Interviewer: The target is a DUF2188 domain-containing protein from Acidobacteriota: MTAVLYKVYCYRGNDKQVWFEVEDMATGQGIAWSPSRVTVVKKAEKLGYRLQDQSRPVLKFYRAQAS

The starting nanobody, numbered sequentially, is: QVQLVESGGGSVQAGGSLRLSCAASGNTSGIDGVGWFRQAPGKEREGVAALFKFFGTTYYADSVKGRFTVSLDNAKNTVYLQMNSLKPEDTALYYCAAAENISPGGLLRDRLYDYWGQGTQVTVSA

Backbone model:
Amino acid sequence: MTAVLYKVYCYRGNDKQVWFEVEDMATGQGIAWSPSRVTVVKKAEKLGYRLQDQSRPVLKFYRAQAS
Amino acid sequence: QVQLVESGGGSVQAGGSLRLSCAASGNTSGIDGVGWFRQAPGKEREGVAALFKFFGTTYYADSVKGRFTVSLDNAKNTVYLQMNSLKPEDTALYYCAAAENISPGGLLRDRLYDYWGQGTQVTVSA
Repeated sequence: MTAVLYKVYCYRGNDKQVWFEVEDMATGQGIAWSPSRVTVVKKAEKLGYRLQDQSRPVLKFYRAQAS
Repeated sequence: QVQLVESGGGSVQAGGSLRLSCAASGNTSGIDGVGWFRQAPGKEREGVAALFKFFGTTYYADSVKGRFTVSLDNAKNTVYLQMNSLKPEDTALYYCAAAENISPGGLLRDRLYDYWGQGTQVTVSA
């Protein structure tokens, strides 16, 4: 099983945070989420995944709804 | 370590309501997701409702959308499942679960959860 590593820029108003996410490459289903790259990789590997390229994470952007 | 204790299960007639509670203790600071799962006799365990703590977003199985609501009281370390318009097919053993470092896209997948309660029985009679 192969997984994709994302570097995630999360915005809430003017607040920006950086997170990492891992998804199943074949299905796109989410697996792991953390501010630590090592942590999401370890969670995915514990579940039997290999990450194809950890040095070049795919960029992803989230914007939280203002309440 | 996180410990989870469910309560609020019981018997109710179809159309009724129940509220399940899940009290969490231990070090919850690393928990990113909380969820409710259920297993009926002879069926596989399925995700019912879950909450991603970072965004406060909720996720539901299609079979319960509009009837069930998951919520979190951070001050009390307690997760709730409000179950309205109950049907006989909702009869199951309901489990609370919590996960560290879970992606929001995986919140209804039981294999991604680290900590589990003992389960509480919900029985809905016609």

Designer: All structures and binding outcomes here come from computation rather than measurement.

Interviewer: What does the nanobody substitution Phe54Arg do?

Designer: It ranks worse than the start, which remains the working design. In CDR2, Phe54 lies against target Cys10, Gln17 and Trp19, and its backbone hydrogen-bonds to target Arg12. Arginine keeps only the Trp19 contact, and its charge may suit that aromatic surface poorly.

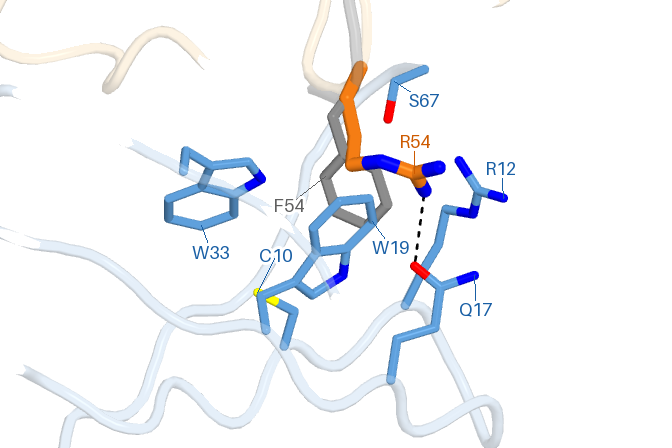
Phe54Arg near target Cys10, Arg12, Gln17 and Trp19, with the old side chain gray, the new one orange and target residues blue. Each close-up shows one of several predicted models, with close polar atoms joined by dashes; some don't hold up in repeat predictions, and the text doesn't count them.

Interviewer: And Phe55Ile with Gly105Glu?

Designer: That pair is computed to be very unfavorable. Phe55 in CDR2 rests against target Cys10, Tyr62 and Ala64, while Gly105 in CDR3 grazes target Gly30. The mutant cannot be placed reliably on the target, and neither substitution can be blamed alone.

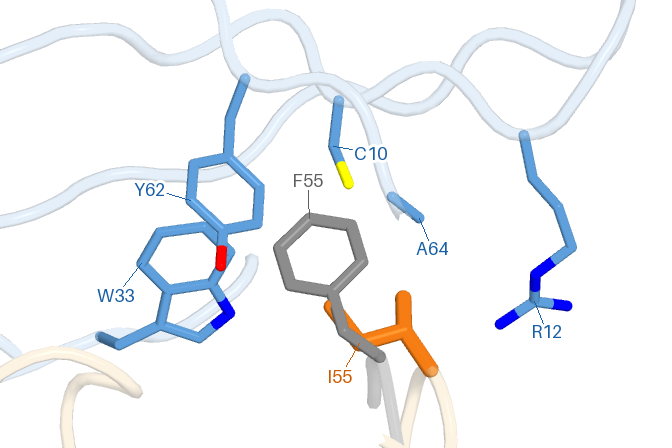
Phe55Ile with target Cys10, Tyr62 and Ala64.

Interviewer: How does Gly106Asp fare?

Designer: It ranks far worse, with no dependable binding arrangement predicted. Gly106 only brushes target Gly30, so this CDR3 position may need glycine's small size or backbone freedom.

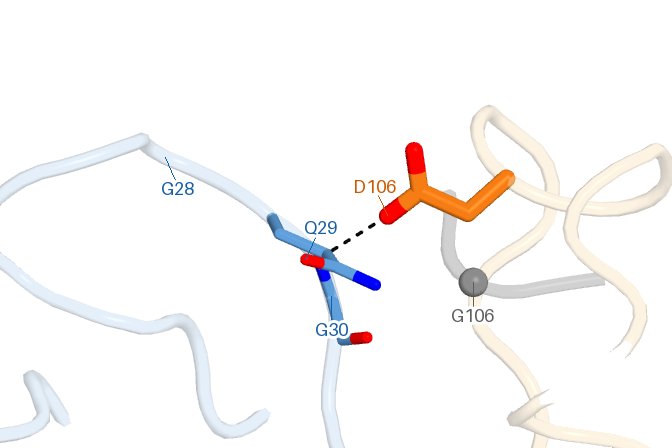
Gly106Asp beside target Gly28, Gln29 and Gly30.

Interviewer: What about Phe54Pro with Asn101Ala?

Designer: This mutant ranks better and becomes the working design. Pro54 keeps only the contact with target Trp19, while neighboring Phe55 gains target Arg12 and Trp19. In CDR3, Ala101 gives up asparagine's side-chain hydrogen bond to target Trp33 and its contact with target Thr39, but retains the backbone pairing with Trp33. Gly105 gains a backbone hydrogen bond to target Gln29. Proline may help shape CDR2, though the credit cannot be divided.

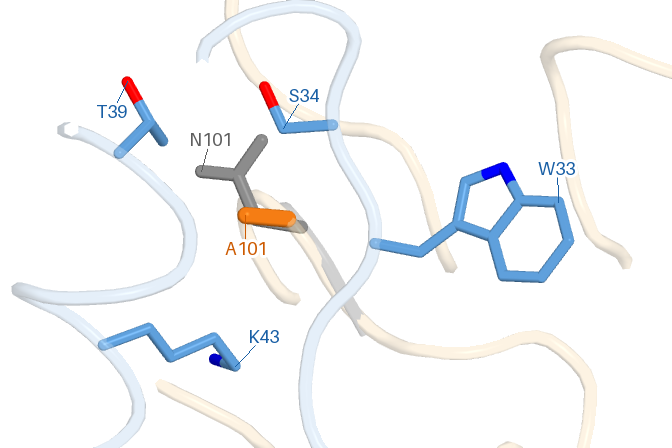
Asn101Ala with target Trp33, Thr39 and Lys43.

Interviewer: What happens with Asp114Leu?

Designer: It is computed to be strongly unfavorable, leaving the complex uncertain. Asp114 in CDR3 forms a salt bridge with Lys43 on a target helix. A greasy leucine may be a poor replacement for a polar group beside that charge.

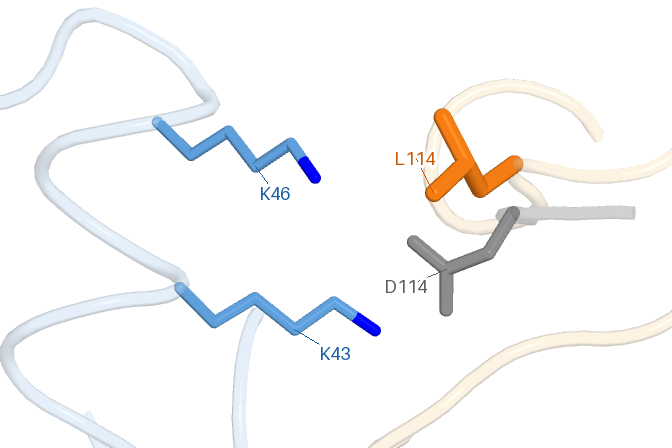
Asp114Leu near target Lys43 and Lys46.

Interviewer: And Phe52Tyr plus Gly56Ser, both in CDR2?

Designer: Together they rank much worse. Phe52 lightly touches target Trp33, and tyrosine merely skims Trp19 and Trp33. Ser56 loses glycine's faint contact with target Ser67. Phe55 also leaves target Tyr62, and Gly105 loses its hydrogen bond, so the disturbance seems to spread.

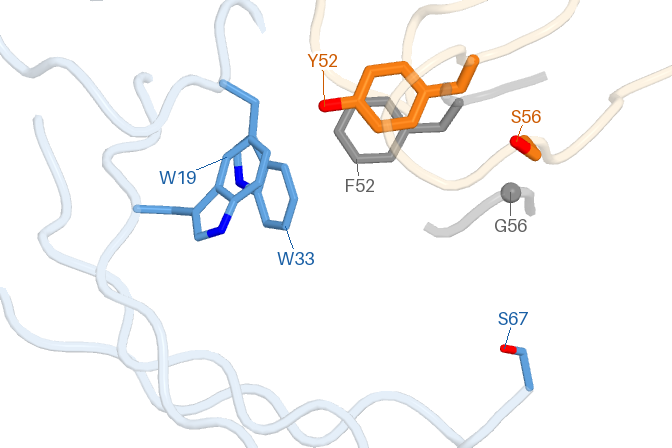
Phe52Tyr and Gly56Ser with target Trp19, Trp33 and Ser67.

Interviewer: How about Leu112Phe?

Designer: The substitution is computed to be unfavorable. Leu112 in CDR3 sits against target Ile31, and phenylalanine additionally reaches target Gln29 and Leu47. However, the nanobody's Ser103 loses its backbone hydrogen bond with Ile31. The extra bulk may pry the loop from that target strand.

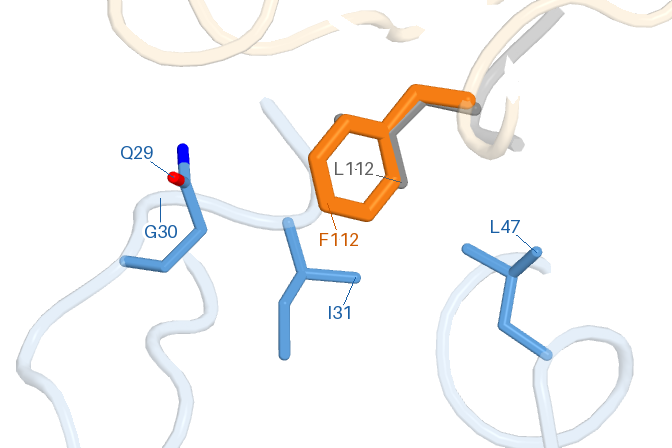
Leu112Phe among target Gln29, Ile31 and Leu47.

Interviewer: What comes of Phe52Met with Ser103Asp?

Designer: The mutant ranks far worse. Met52 makes fuller contact with target Trp33, but Asp103 loses serine's backbone pairing with target Ile31 and brings a negative charge close to target Glu21. Repulsion is a plausible cause, although methionine may contribute.

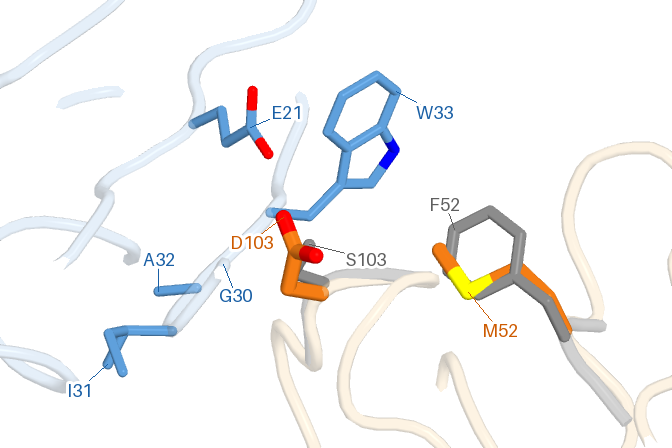
Ser103Asp and Phe52Met with target Glu21, Ile31 and Trp33.

Interviewer: And Thr57Gln with Leu112Trp?

Designer: These are computed to be highly unfavorable together. Gln57 in CDR2 turns a glancing contact into a hydrogen bond with the backbone of target Gln65. Trp112 spreads over target Gln29, Ile31 and Leu47, but loses leucine's backbone bond to target Lys43. Ser103 separates from target Ile31 and Ala32, echoing the phenylalanine mutant and suggesting crowding.

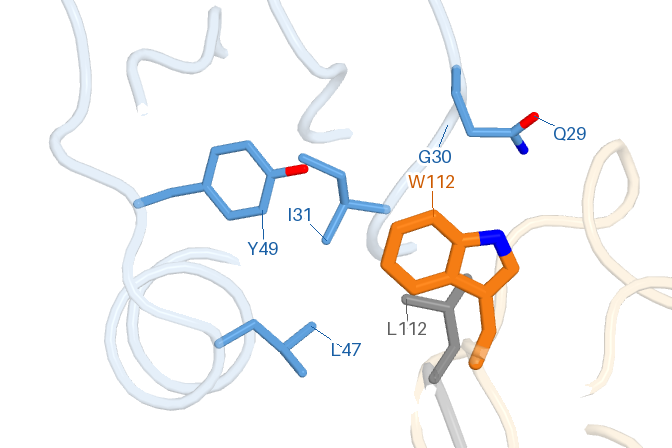
Leu112Trp among target Gln29, Ile31 and Leu47.

Interviewer: Where does Pro104Leu land?

Designer: It ranks worse. Pro104 lies against target Trp33, and leucine keeps that contact while adding target Tyr62. Yet Ser103 loses its backbone pairing, and Gly105 and Arg109 lose their hydrogen bonds to target Gln29. Proline's rigidity probably holds CDR3 in register.

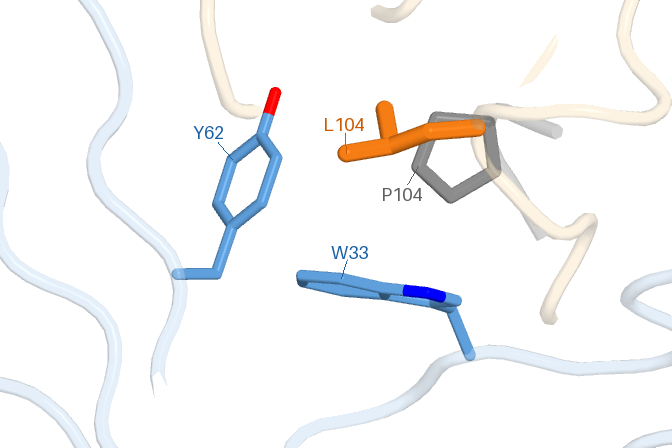
Pro104Leu with target Trp33 and Tyr62.

Interviewer: What of Gly33Ala and Gly105Ser?

Designer: The mutant ranks about the same, so neither is kept. Nanobody position 33, in CDR1, has no lasting target contact either way. Ser105 retains the backbone bond to target Gln29 and adds hydrogen bonds to Gln29 and Gly30. These bring no net predicted gain, perhaps because they only replace bonds to water.

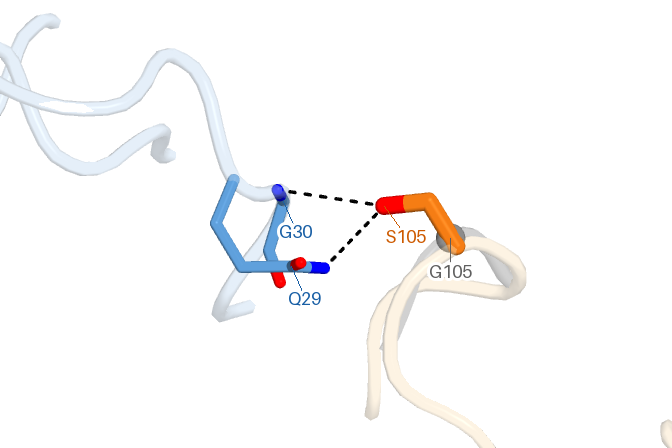
Gly105Ser beside target Gln29 and Gly30.

Interviewer: And Phe52Tyr alone?

Designer: It ranks far worse even without Gly56Ser. Tyrosine again only grazes the target's two tryptophans, while Pro54 loses target Trp19 and Phe55 loses target Cys10 and Trp19. The added hydroxyl apparently unsettles CDR2.

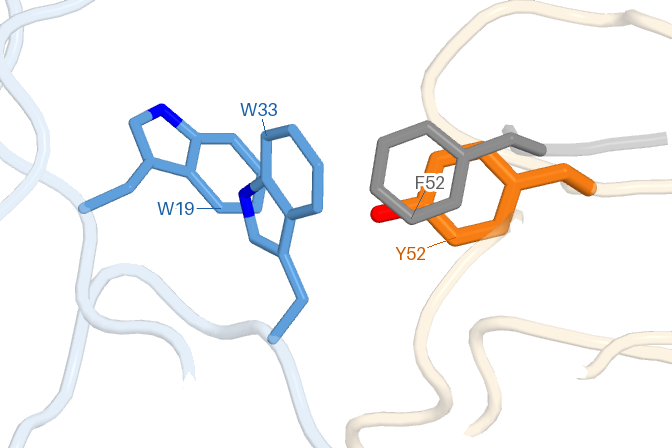
Phe52Tyr with target Trp19 and Trp33.

Interviewer: What does Arg109Leu do?

Designer: It is computed to be favorable and joins the working design. This CDR3 position trades a hydrogen bond with target Gln29 for packing against the same residue. Leucine may cover that part of the target loop at less cost than pinning down a flexible, charged arginine.

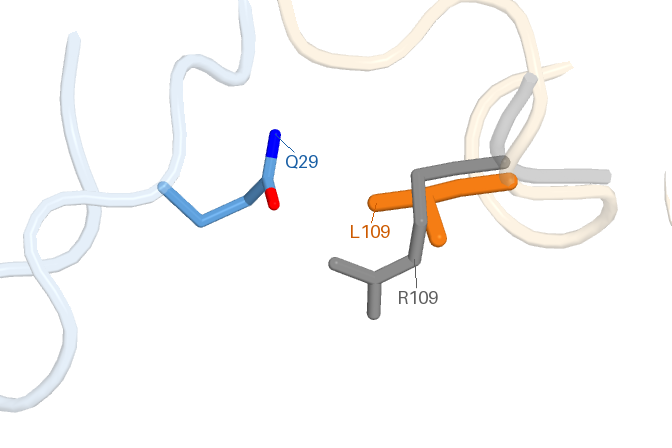
Arg109Leu beside target Gln29.

Interviewer: How about Asp32Asn with Asp114Asn?

Designer: The pair ranks better, and both are carried forward. In CDR1, Asn32 hydrogen-bonds to the backbone of target Trp33, which aspartate scarcely reaches; an amide can donate a hydrogen bond where a carboxylate cannot. Phe52 settles against Trp33, though Phe55 leaves target Cys10, Arg12 and Ala64. Asn114 gives up salt bridges to target Lys43 and Lys46, so those appear dispensable here, and their loss alone is unlikely to explain the Asp114Leu result.

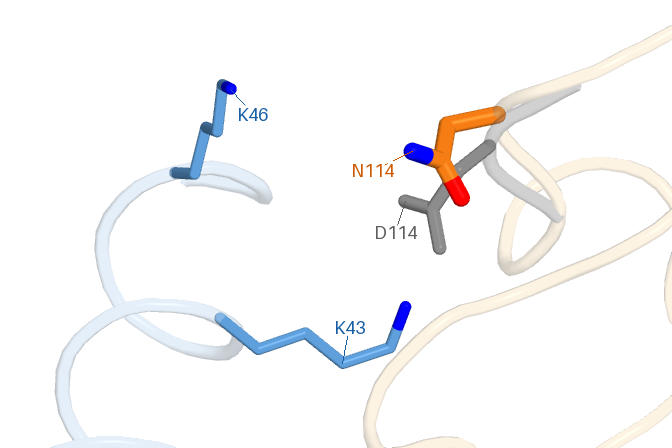
Asp114Asn near target Lys43 and Lys46.

Interviewer: And Asn32Asp with Thr57Ser?

Designer: That combination is computed to be unfavorable. Asp32 loses the hydrogen bond to target Trp33, while position 57 makes no stable contact as either residue. The missing bond is the likelier cause, though it is not isolated.

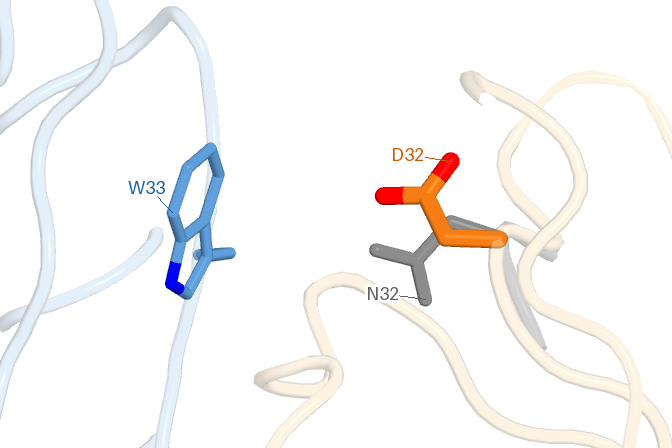
Asn32Asp beside target Trp33.

Interviewer: What about Asn32Asp with Phe55Val?

Designer: It ranks worse than the working design. The same hydrogen bond disappears, and the short valine loses phenylalanine's contacts with target Trp19 and Trp33. Either loss could matter.

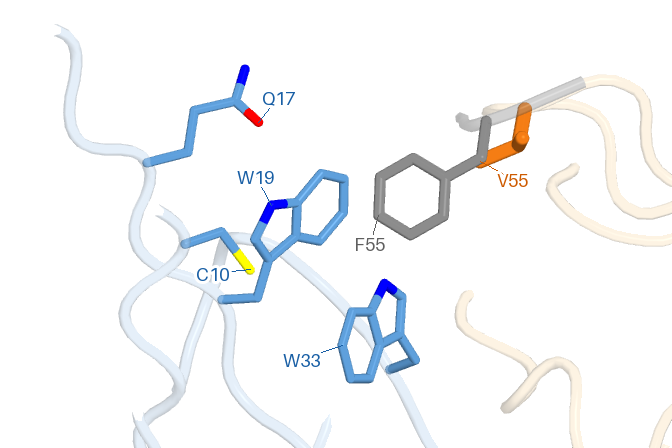
Phe55Val with target Trp19 and Trp33.

Interviewer: Which design comes out best overall?

Designer: The one carrying Asp32Asn, Phe54Pro, Asn101Ala, Arg109Leu and Asp114Asn. It ranks far better than the start and has a confidently predicted interface.

Its sequence is: QVQLVESGGGSVQAGGSLRLSCAASGNTSGINGVGWFRQAPGKEREGVAALFKPFGTTYYADSVKGRFTVSLDNAKNTVYLQMNSLKPEDTALYYCAAAEAISPGGLLLDRLYNYWGQGTQVTVSA

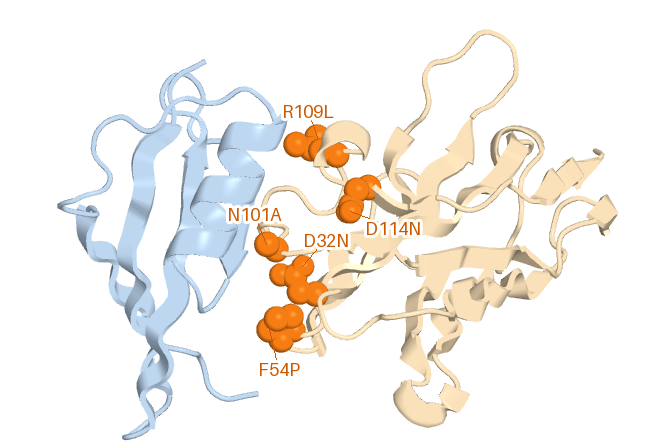
The final complex, with the target pale blue, the nanobody pale orange and side chains that differ from the start as orange spheres.

Interviewer: What does this target want from a binder?

Designer: The predictions favor a CDR3 that pairs with the target's strand, through backbone hydrogen bonds from Ala101 to Trp33 and from Ser103 to Ile31. That appears to call for a small, uncharged residue at 103, where serine also bonds to target Glu21, along with proline at 104 and glycine at 106. Leucine suits both 109, against target Gln29, and 112, against target Ile31. The backbones of Glu100 and Leu112 hold target Lys43.

Around target Trp19 and Trp33, the predictions favor the nonpolar rings of Phe52, Pro54 and Phe55, with Asn32 as a likely hydrogen-bond donor. Position 114 seems to need polarity rather than charge.

They disfavor tyrosine at 52, arginine at 54, leucine at 104 or 114, aromatic bulk at 112, and aspartate at 106 and probably 103. Added contacts repeatedly fail to improve predicted binding when they come at the cost of the backbone pairing with target Ile31.